Side-chain preferences of a nanobody against a Rhodanobacteraceae DUF1311 protein

The target is a DUF1311 domain-containing protein from Rhodanobacteraceae, and the sequence shown may be one domain of it. Its binding site is mostly helical and mixes nonpolar side chains with polar and charged ones.

Target sequence: MDNAQSQAAMDECASKSLAAADKELNQVYQQVLAKYASDKVFTAKLRTAQKAWVAFRDAELEARYPASDKGLQYGSVYPMCADNELEAMTRKRIEELRAWLKGTQEGDVCAGSYQSNS

Starting nanobody (VHH) sequence: QLQLVESGGGLVQAGGSLRLSCTASGSYGSMGWFRQGPGKEREFVAYISSTGGGTYYADSVKGRFTISRDNAKNTLYLQMNSLKSEDTAVYYCAALGVGSGDLLVWGKGTRVTVSS

A model of the two together, with the target as the first chain:
């Protein structure tokens, strides 16, 4: 591999890593919706929250890389940088959603919508 | 000037293990390991995302090599187990560097020799 081919290999890995995180996010999100299906008020509000989170993720990336011609301003490394940032935000969101799958102990006064595990 | 310095290479018997380190002079994004065997072209070995959440391996090393990173120490690792003579190479650390126009930053390499 020359230097251009070596960077292309790493770009592909970054793209695959983001795709895997996105797939996991969708799986966890659907698991929460399924586990809480009888709570229609909660699931409606979670759908709203998830839509807002997607908009936030995209806007946050734009704030980090605001130029309209990103290749010109940030160079050929921009696609890898963007994929890494999107993956990091997506994996953080996955853990936030897993809190509803984990639930909470009976008697937790701040449980809110979390289901009890006992 | 951002720099990558590999260490941990050496002579090891087939079936043995070796751990490579790559110390970076600053923070980097995604990092990877590449290698060049005698008379061969440089080839991809392993990739790790900036957070460590995504890892990928060449088929020839899957299940034997493990990439990891310690971002507090700016250090990349490659744990190499069940080494084969085909793993004999100079191993290079690569990182997404800071600098206009540059694709990847490369270390100078560390030599690994696997004897039968």
């Amino acid at each position: 591999m020359d230097n251009a081919q070596s960077q292309a290999a790493m770009d592909e890995c970054a793209s695959k890593s983001l795709a895997a995180a996105d797939k996991e996010l969708n799986q966890v999100y659907q698991q929460v919706l399924a586990k809480y299906a009888s709570d229609k008020v909660f699931t409606a509000k979670l759908r709203t929250a998830q839509k807002a989170w997607v908009a936030f993720r995209d806007a946050e990336l734009e704030a980090r890389y605001p130029a309209s011609d990103k290749g010109l301003q940030y160079g050929s490394v921009y696609p890898m940088c963007a994929d890494n940032e999107l993956e990091a935000m997506t994996r953080k969101r996955i853990e936030e959603l897993r809190a509803w799958l984990k639930g909470t102990q009976e008697g937790d006064v701040c449980a809110g919508s979390y289901q009890s595990n006992s | 000037q951002l720099q990558l310095v590999e260490s941990g290479g050496g002579l090891v018997q087939a079936g043995g293990s070796l751990r490579l380190s790559c110390t970076a002079s600053g923070s980097y994004g995604s990092m990877g390991w590449f290698r060049q065997g005698p008379g061969k072209e440089r080839e991809f070995v392993a990739y790790i995302s900036s957070t460590g959440g995504g890892t990928y391996y060449a088929d020839s090393v899957k299940g034997r090599f493990t990439i990891s990173r310690d971002n507090a120490k700016n250090t990349l690792y490659l744990q190499m187990n069940s080494l084969k003579s085909e793993d004999t190479a100079v191993y290079y650390c690569a990182a997404l560097g800071v600098g206009s126009g540059d694709l990847l930053v490369w270390g100078k390499g560390t030599r690994v020799t696997v004897s039968s």

All structures and outcomes here are computed by a prediction model, not measured, and real binding may differ. Numbering is sequential along each chain and follows no antibody scheme. Each variant is made from and compared with the reference, the best design up to that point.

With p.Tyr47Asn, predicted affinity falls sharply. The binder's tyrosine lies against target Met10, Cys13 and Ala14 and hydrogen-bonds to Asn84. The variant cannot be placed reliably on the target, plausibly because a small amide cannot cover that nonpolar surface.

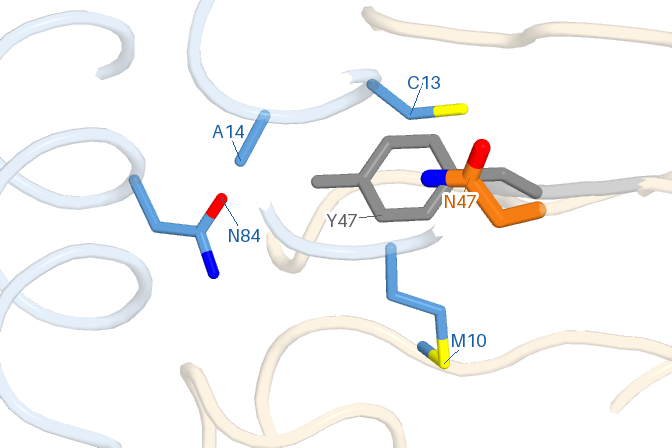
The p.Tyr47Asn variant is overlaid on the reference pose, with the old side chain gray, the new one orange, and target Met10, Cys13, Ala14 and Asn84 blue. In every panel, a dashed line is a polar contact in that particular model; only those that persist from model to model count as bonds in the text.

The replacement p.Leu104His scores below the reference. Leucine rests against target Ser6, Gln7 and Met10. Histidine may be too polar there, although the resulting complex is too uncertain to assign its contacts.

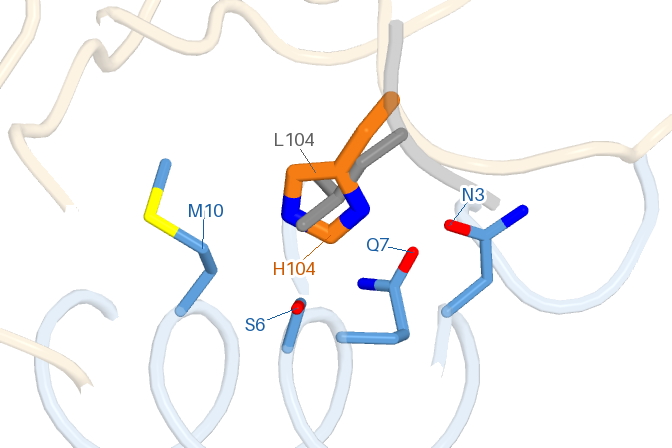
Binder p.Leu104His is shown with target Ser6, Gln7 and Met10.

The p.Leu103Gly variant comes out far ahead in the prediction and becomes the reference. Leucine packs against target Gln7, whereas glycine only grazes Gln7 and Val77, and binder Tyr47 loses its hydrogen bond to target Asn84. These contacts do not explain the gain, but glycine may let the loop settle into a better shape.

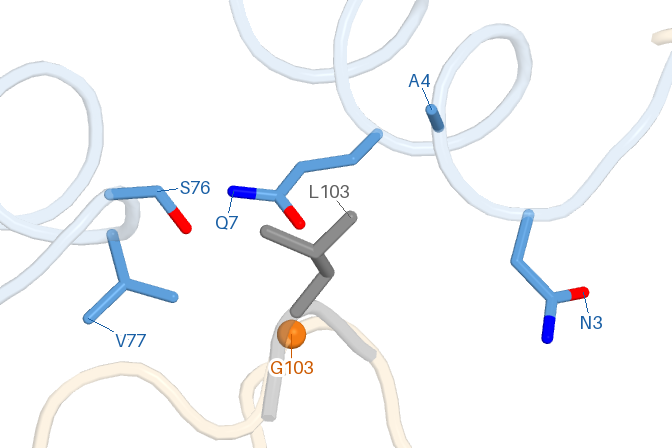
Binder p.Leu103Gly is shown with target Gln7, Ser76 and Val77.

With p.Gly29Ser and p.Leu96Ala together, computed binding goes up, and both are carried forward. Position 29 only brushes target Asn84 before and after, while Ala96 keeps leucine's contacts with target Val77 and Met80 but gives up Cys81. Binder Tyr47 and Ser50 gain hydrogen bonds to Asn84, and binder Phe34 reaches target Met1. The pair may let the surfaces fit more closely, but this comparison cannot divide the credit.

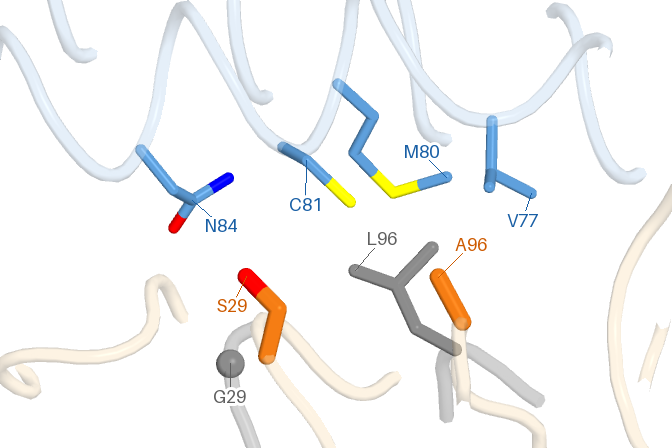
Binder p.Gly29Ser and p.Leu96Ala appear with target Val77, Met80, Cys81 and Asn84.

The combination of p.Ala96Phe and p.Asp102Thr is disfavored by the calculation. Phenylalanine adds target Gln7 and Met10 to alanine's contacts, but threonine loses aspartate's hydrogen bonds to target Ser76. The binder's Gly103 backbone, which bonds to Ser76 in the reference, also lets go, and binder Ser50 stops packing against target Asn84. Crowding at 96, weaker anchoring at 102 or both could be responsible.

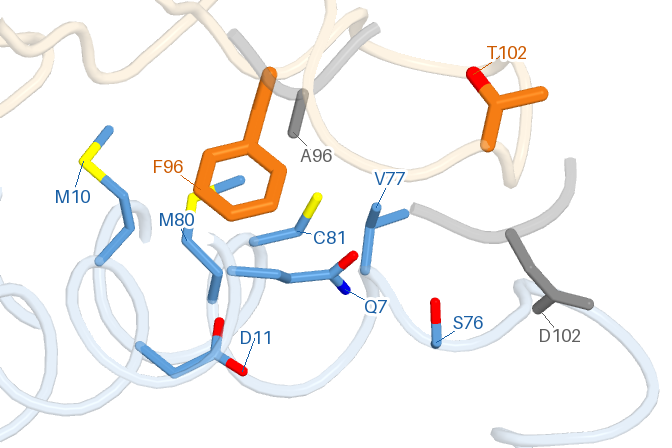
Binder p.Ala96Phe and p.Asp102Thr appear with target Gln7, Met10, Ser76, Val77 and Met80.

The p.Leu104Asp variant scores far below the reference. Leucine's packing against target Ser6, Gln7 and Met10 gives way to an uncertain complex. Burying a carboxylate beside methionine is likely to be costly.

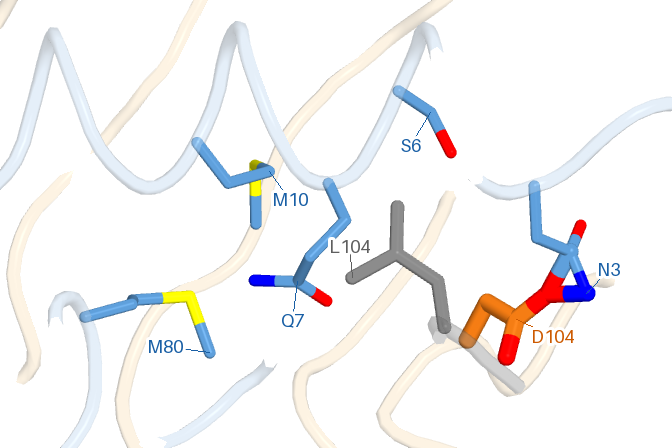
Binder p.Leu104Asp is shown with target Ser6, Gln7 and Met10.

Predicted affinity falls steeply with p.Gly103Leu plus p.Leu104Met. Met104 retains leucine's three partners, but Leu103 loses glycine's backbone hydrogen bond to target Ser76, and binder Ser50 loses its hold on target Asn84. The earlier single replacement at 103 suggests that the returning leucine accounts for much of the loss.

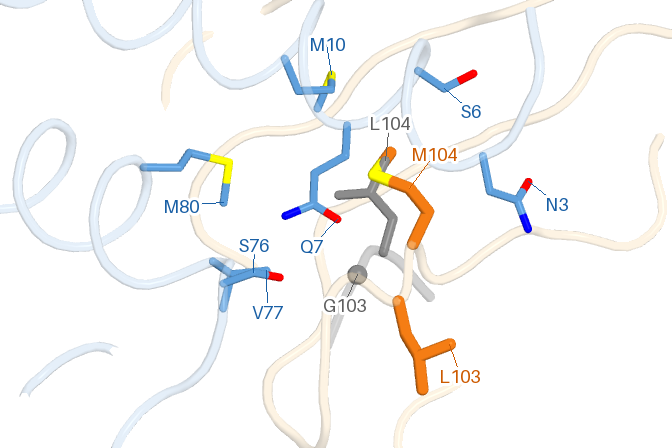
Binder p.Gly103Leu and p.Leu104Met appear with target Ser6, Gln7, Met10 and Ser76.

The replacement p.Thr51Tyr comes out behind in the prediction. Threonine sits against target Ala88, while tyrosine leans on Arg91 instead. Binder Ser29 gains a hydrogen bond to target Asn84, but binder Ser50 loses its bonds and packing there, suggesting that the large ring displaces its neighbor.

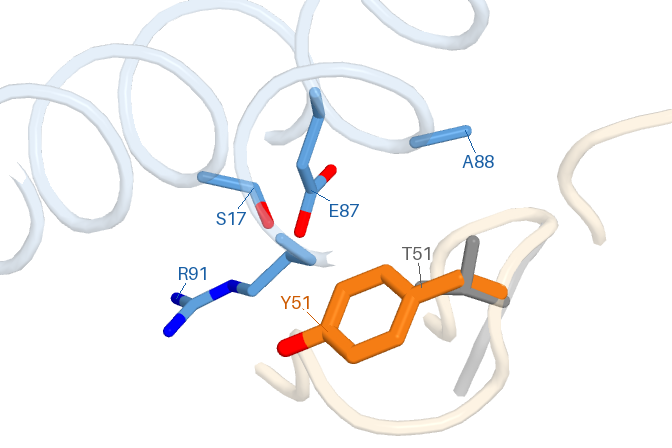
Binder p.Thr51Tyr is shown with target Ala88 and Arg91.

When p.Ser49Arg accompanies p.Gly53Glu, computed binding goes down by a wide margin. Salt bridges replace the hydrogen bonds from Ser49 to target Glu87 and from the Gly53 backbone to target Arg91. However, Arg49 lies near the like-charged Arg91, and binder Ser50 again disengages from target Asn84 as binder Ser29 bonds to it. Repulsion and bulk may outweigh the new charge pairs, though neither replacement is tested alone.

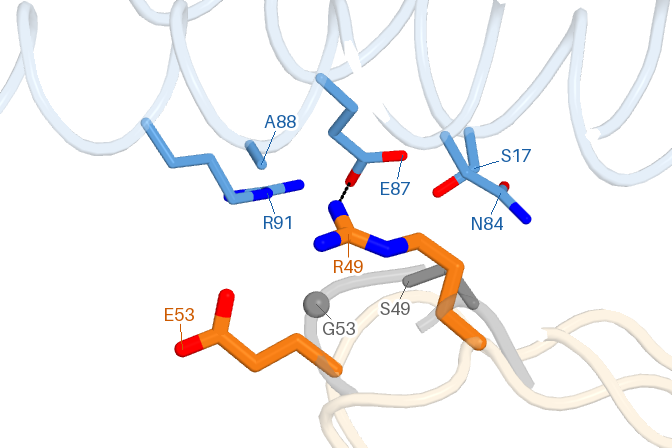
Binder p.Ser49Arg and p.Gly53Glu appear with target Asn84, Glu87 and Arg91.

The p.Ser30Gly variant scores above the reference and takes its place. Serine's hydrogen bond to target Asn84 disappears, and glycine only skims Met10, Met80 and Asn84. In exchange, binder Ser29 bonds to Asn84 and settles against target Cys81. Removing one side chain seems to give its neighbor a better position.

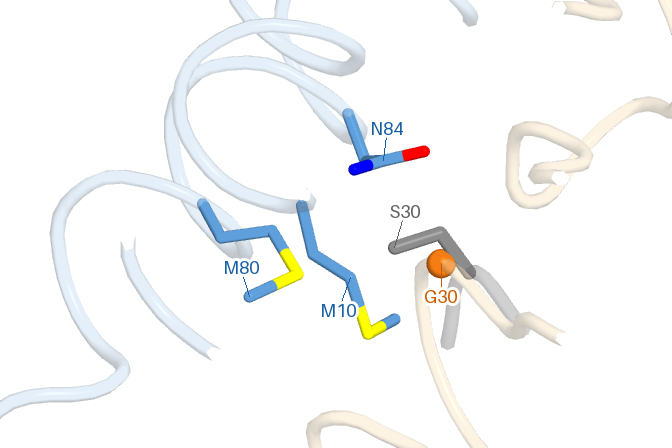
Binder p.Ser30Gly is shown with target Met10, Met80 and Asn84.

Together, p.Ala94Val and p.Gly103His come out behind in the prediction. Valine turns a marginal contact with target Met10 into packing, while histidine loses the backbone bond to target Ser76. Binder Asp102 gains contact with target Gly75, and binder Leu104 leaves target Ser6. The result fits a preference for glycine at 103, but valine's share is unknown.

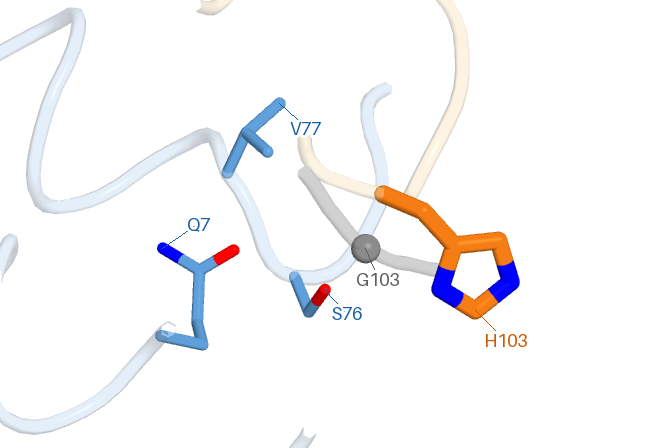
Binder p.Gly103His is shown with target Gln7, Ser76 and Val77.

With p.Leu104Trp, predicted affinity falls. Tryptophan keeps target Gln7 and Met10 but trades Ser6 for Met80, so its broad ring may fit this space less well than leucine does.

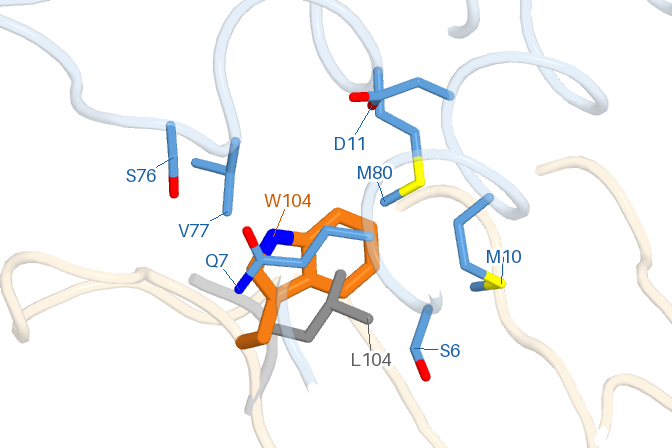
Binder p.Leu104Trp is shown with target Ser6, Gln7, Met10 and Met80.

The replacement p.Ser29Arg is disfavored by the calculation. Serine's contact with target Cys81 and hydrogen bond to Asn84 give way to packing against Asn84, with the new positive charge close to target Arg64. A new backbone bond from binder Gly30 to Asn84 apparently fails to offset the lost contacts and likely repulsion.

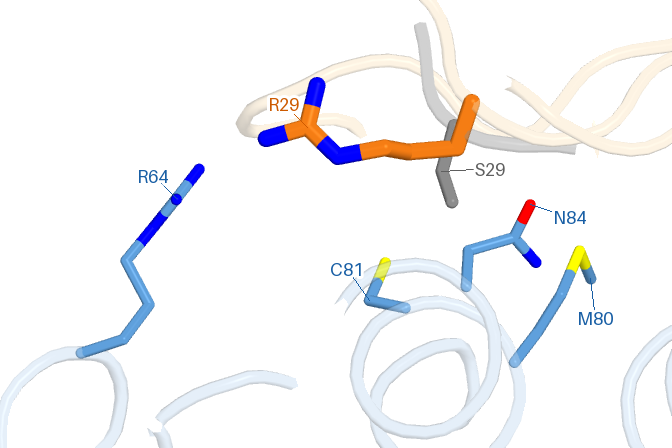
Binder p.Ser29Arg is shown with target Arg64, Cys81 and Asn84.

The p.Gly53Asp variant scores about level with the reference and is not kept. In place of glycine's backbone hydrogen bond, aspartate packs against target Arg91 and forms a salt bridge with it. It also approaches target Glu87, so attraction and repulsion may roughly cancel.

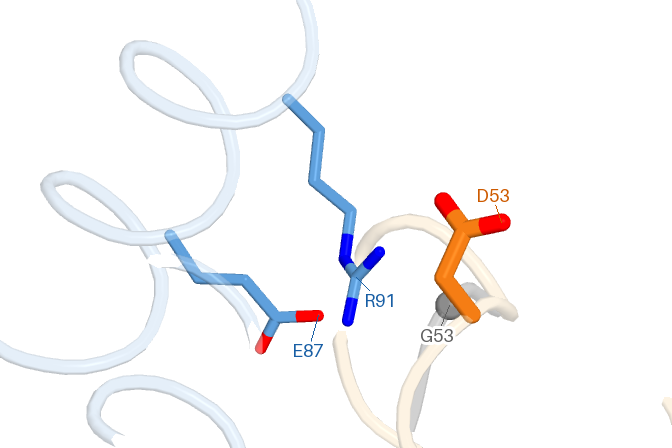
Binder p.Gly53Asp is shown with target Glu87 and Arg91.

For p.Ser100Asp with p.Leu104Phe, computed binding goes down. Serine only grazes target Val77, and aspartate finds no lasting partner. Phenylalanine trades target Ser6 for Met80 just as tryptophan does, which suggests a similar poor fit, although the added charge may contribute.

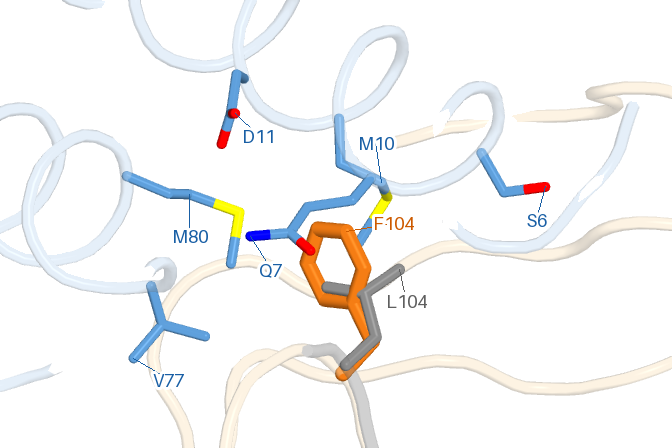
Binder p.Leu104Phe is shown with target Ser6, Gln7, Met10 and Met80.

Made in the current reference, p.Leu104Asp again comes out far behind in the prediction. No dependable binding arrangement emerges once leucine's contacts with target Ser6, Gln7 and Met10 are removed, reinforcing the inference that a short, charged side chain is ill suited here.

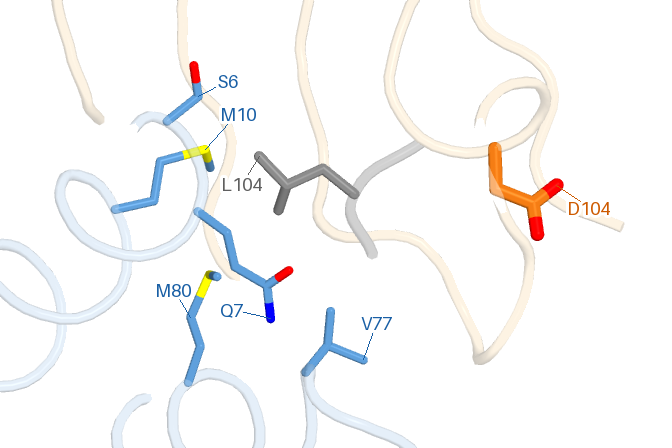
The p.Leu104Asp variant is overlaid on the reference pose beside target Ser6, Gln7 and Met10.

The p.Ser29Gly variant scores below the reference. Glycine loses serine's packing against target Cys81 and its hydrogen bond to Asn84, and binder Ala96 loses contact with target Met80. This isolates a contribution from Ser29, at least when Gly30 is beside it.

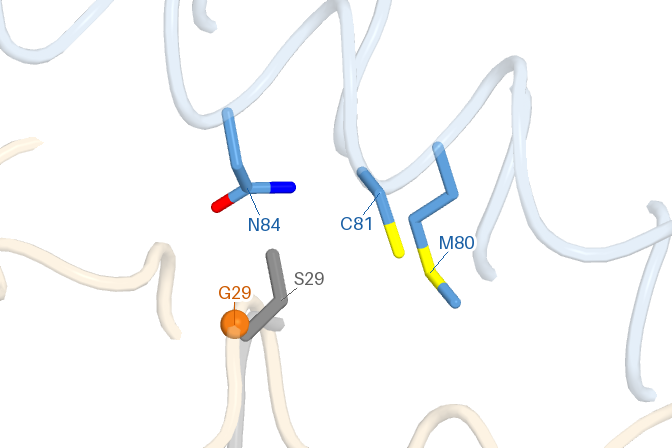
Binder p.Ser29Gly is shown with target Met80, Cys81 and Asn84.

The best design overall carries p.Gly29Ser, p.Ser30Gly, p.Leu96Ala and p.Leu103Gly. It scores far above the starting nanobody, and its interface is predicted with confidence.

Final sequence: QLQLVESGGGLVQAGGSLRLSCTASGSYSGMGWFRQGPGKEREFVAYISSTGGGTYYADSVKGRFTISRDNAKNTLYLQMNSLKSEDTAVYYCAAAGVGSGDGLVWGKGTRVTVSS

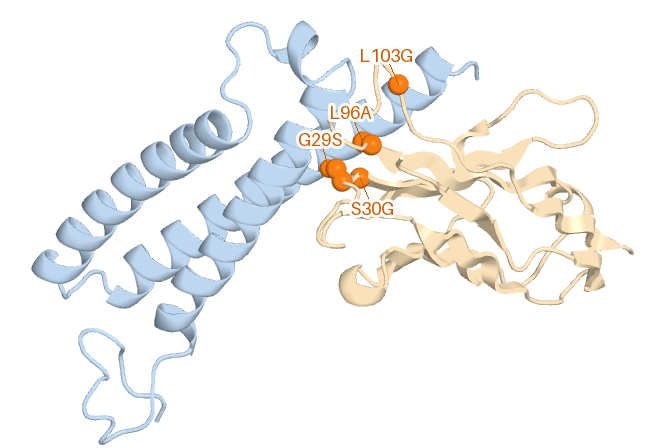
The whole final complex has the target in pale blue and the binder in pale orange, with side chains that differ from the start as orange spheres.

The predictions favor a binder that covers the target's N-terminal region with aromatic and aliphatic side chains. Binder Phe34, Tyr47 and Leu104 gather around target Met10, while binder Phe44, Tyr56 and Trp106 extend the cover across target Met1, Ser6, Cys13, Lys16 and Ser17. Of these binder positions, only 47 and 104 are varied: tyrosine is strongly preferred to asparagine at 47, and leucine to histidine, tryptophan and especially aspartate at 104. Binder Glu41 and Arg42 hydrogen-bond to the target's N-terminus, and binder Val98 rests against target Tyr65, Tyr74 and Cys81, all three untested.

Along the target's stretch from Ser76 to Arg91, the predictions favor small residues and hydrogen bonds. Binder Asp102 and Gly103 hold target Ser76, with glycine giving the largest gain, and binder Ala96 suffices against target Val77 and Met80. Binder Ser29, with Gly30 beside it, joins Tyr47 and Ser50 around target Asn84, while binder Ser49, Thr51 and Gly53 meet target Glu87, Ala88 and Arg91, respectively. The calculations argue against bulk at 103, large side chains flanking Ser50, and positive charge near target Arg64 or Arg91. None of the variants that add salt bridges to the closely spaced Glu87 and Arg91 raises predicted affinity.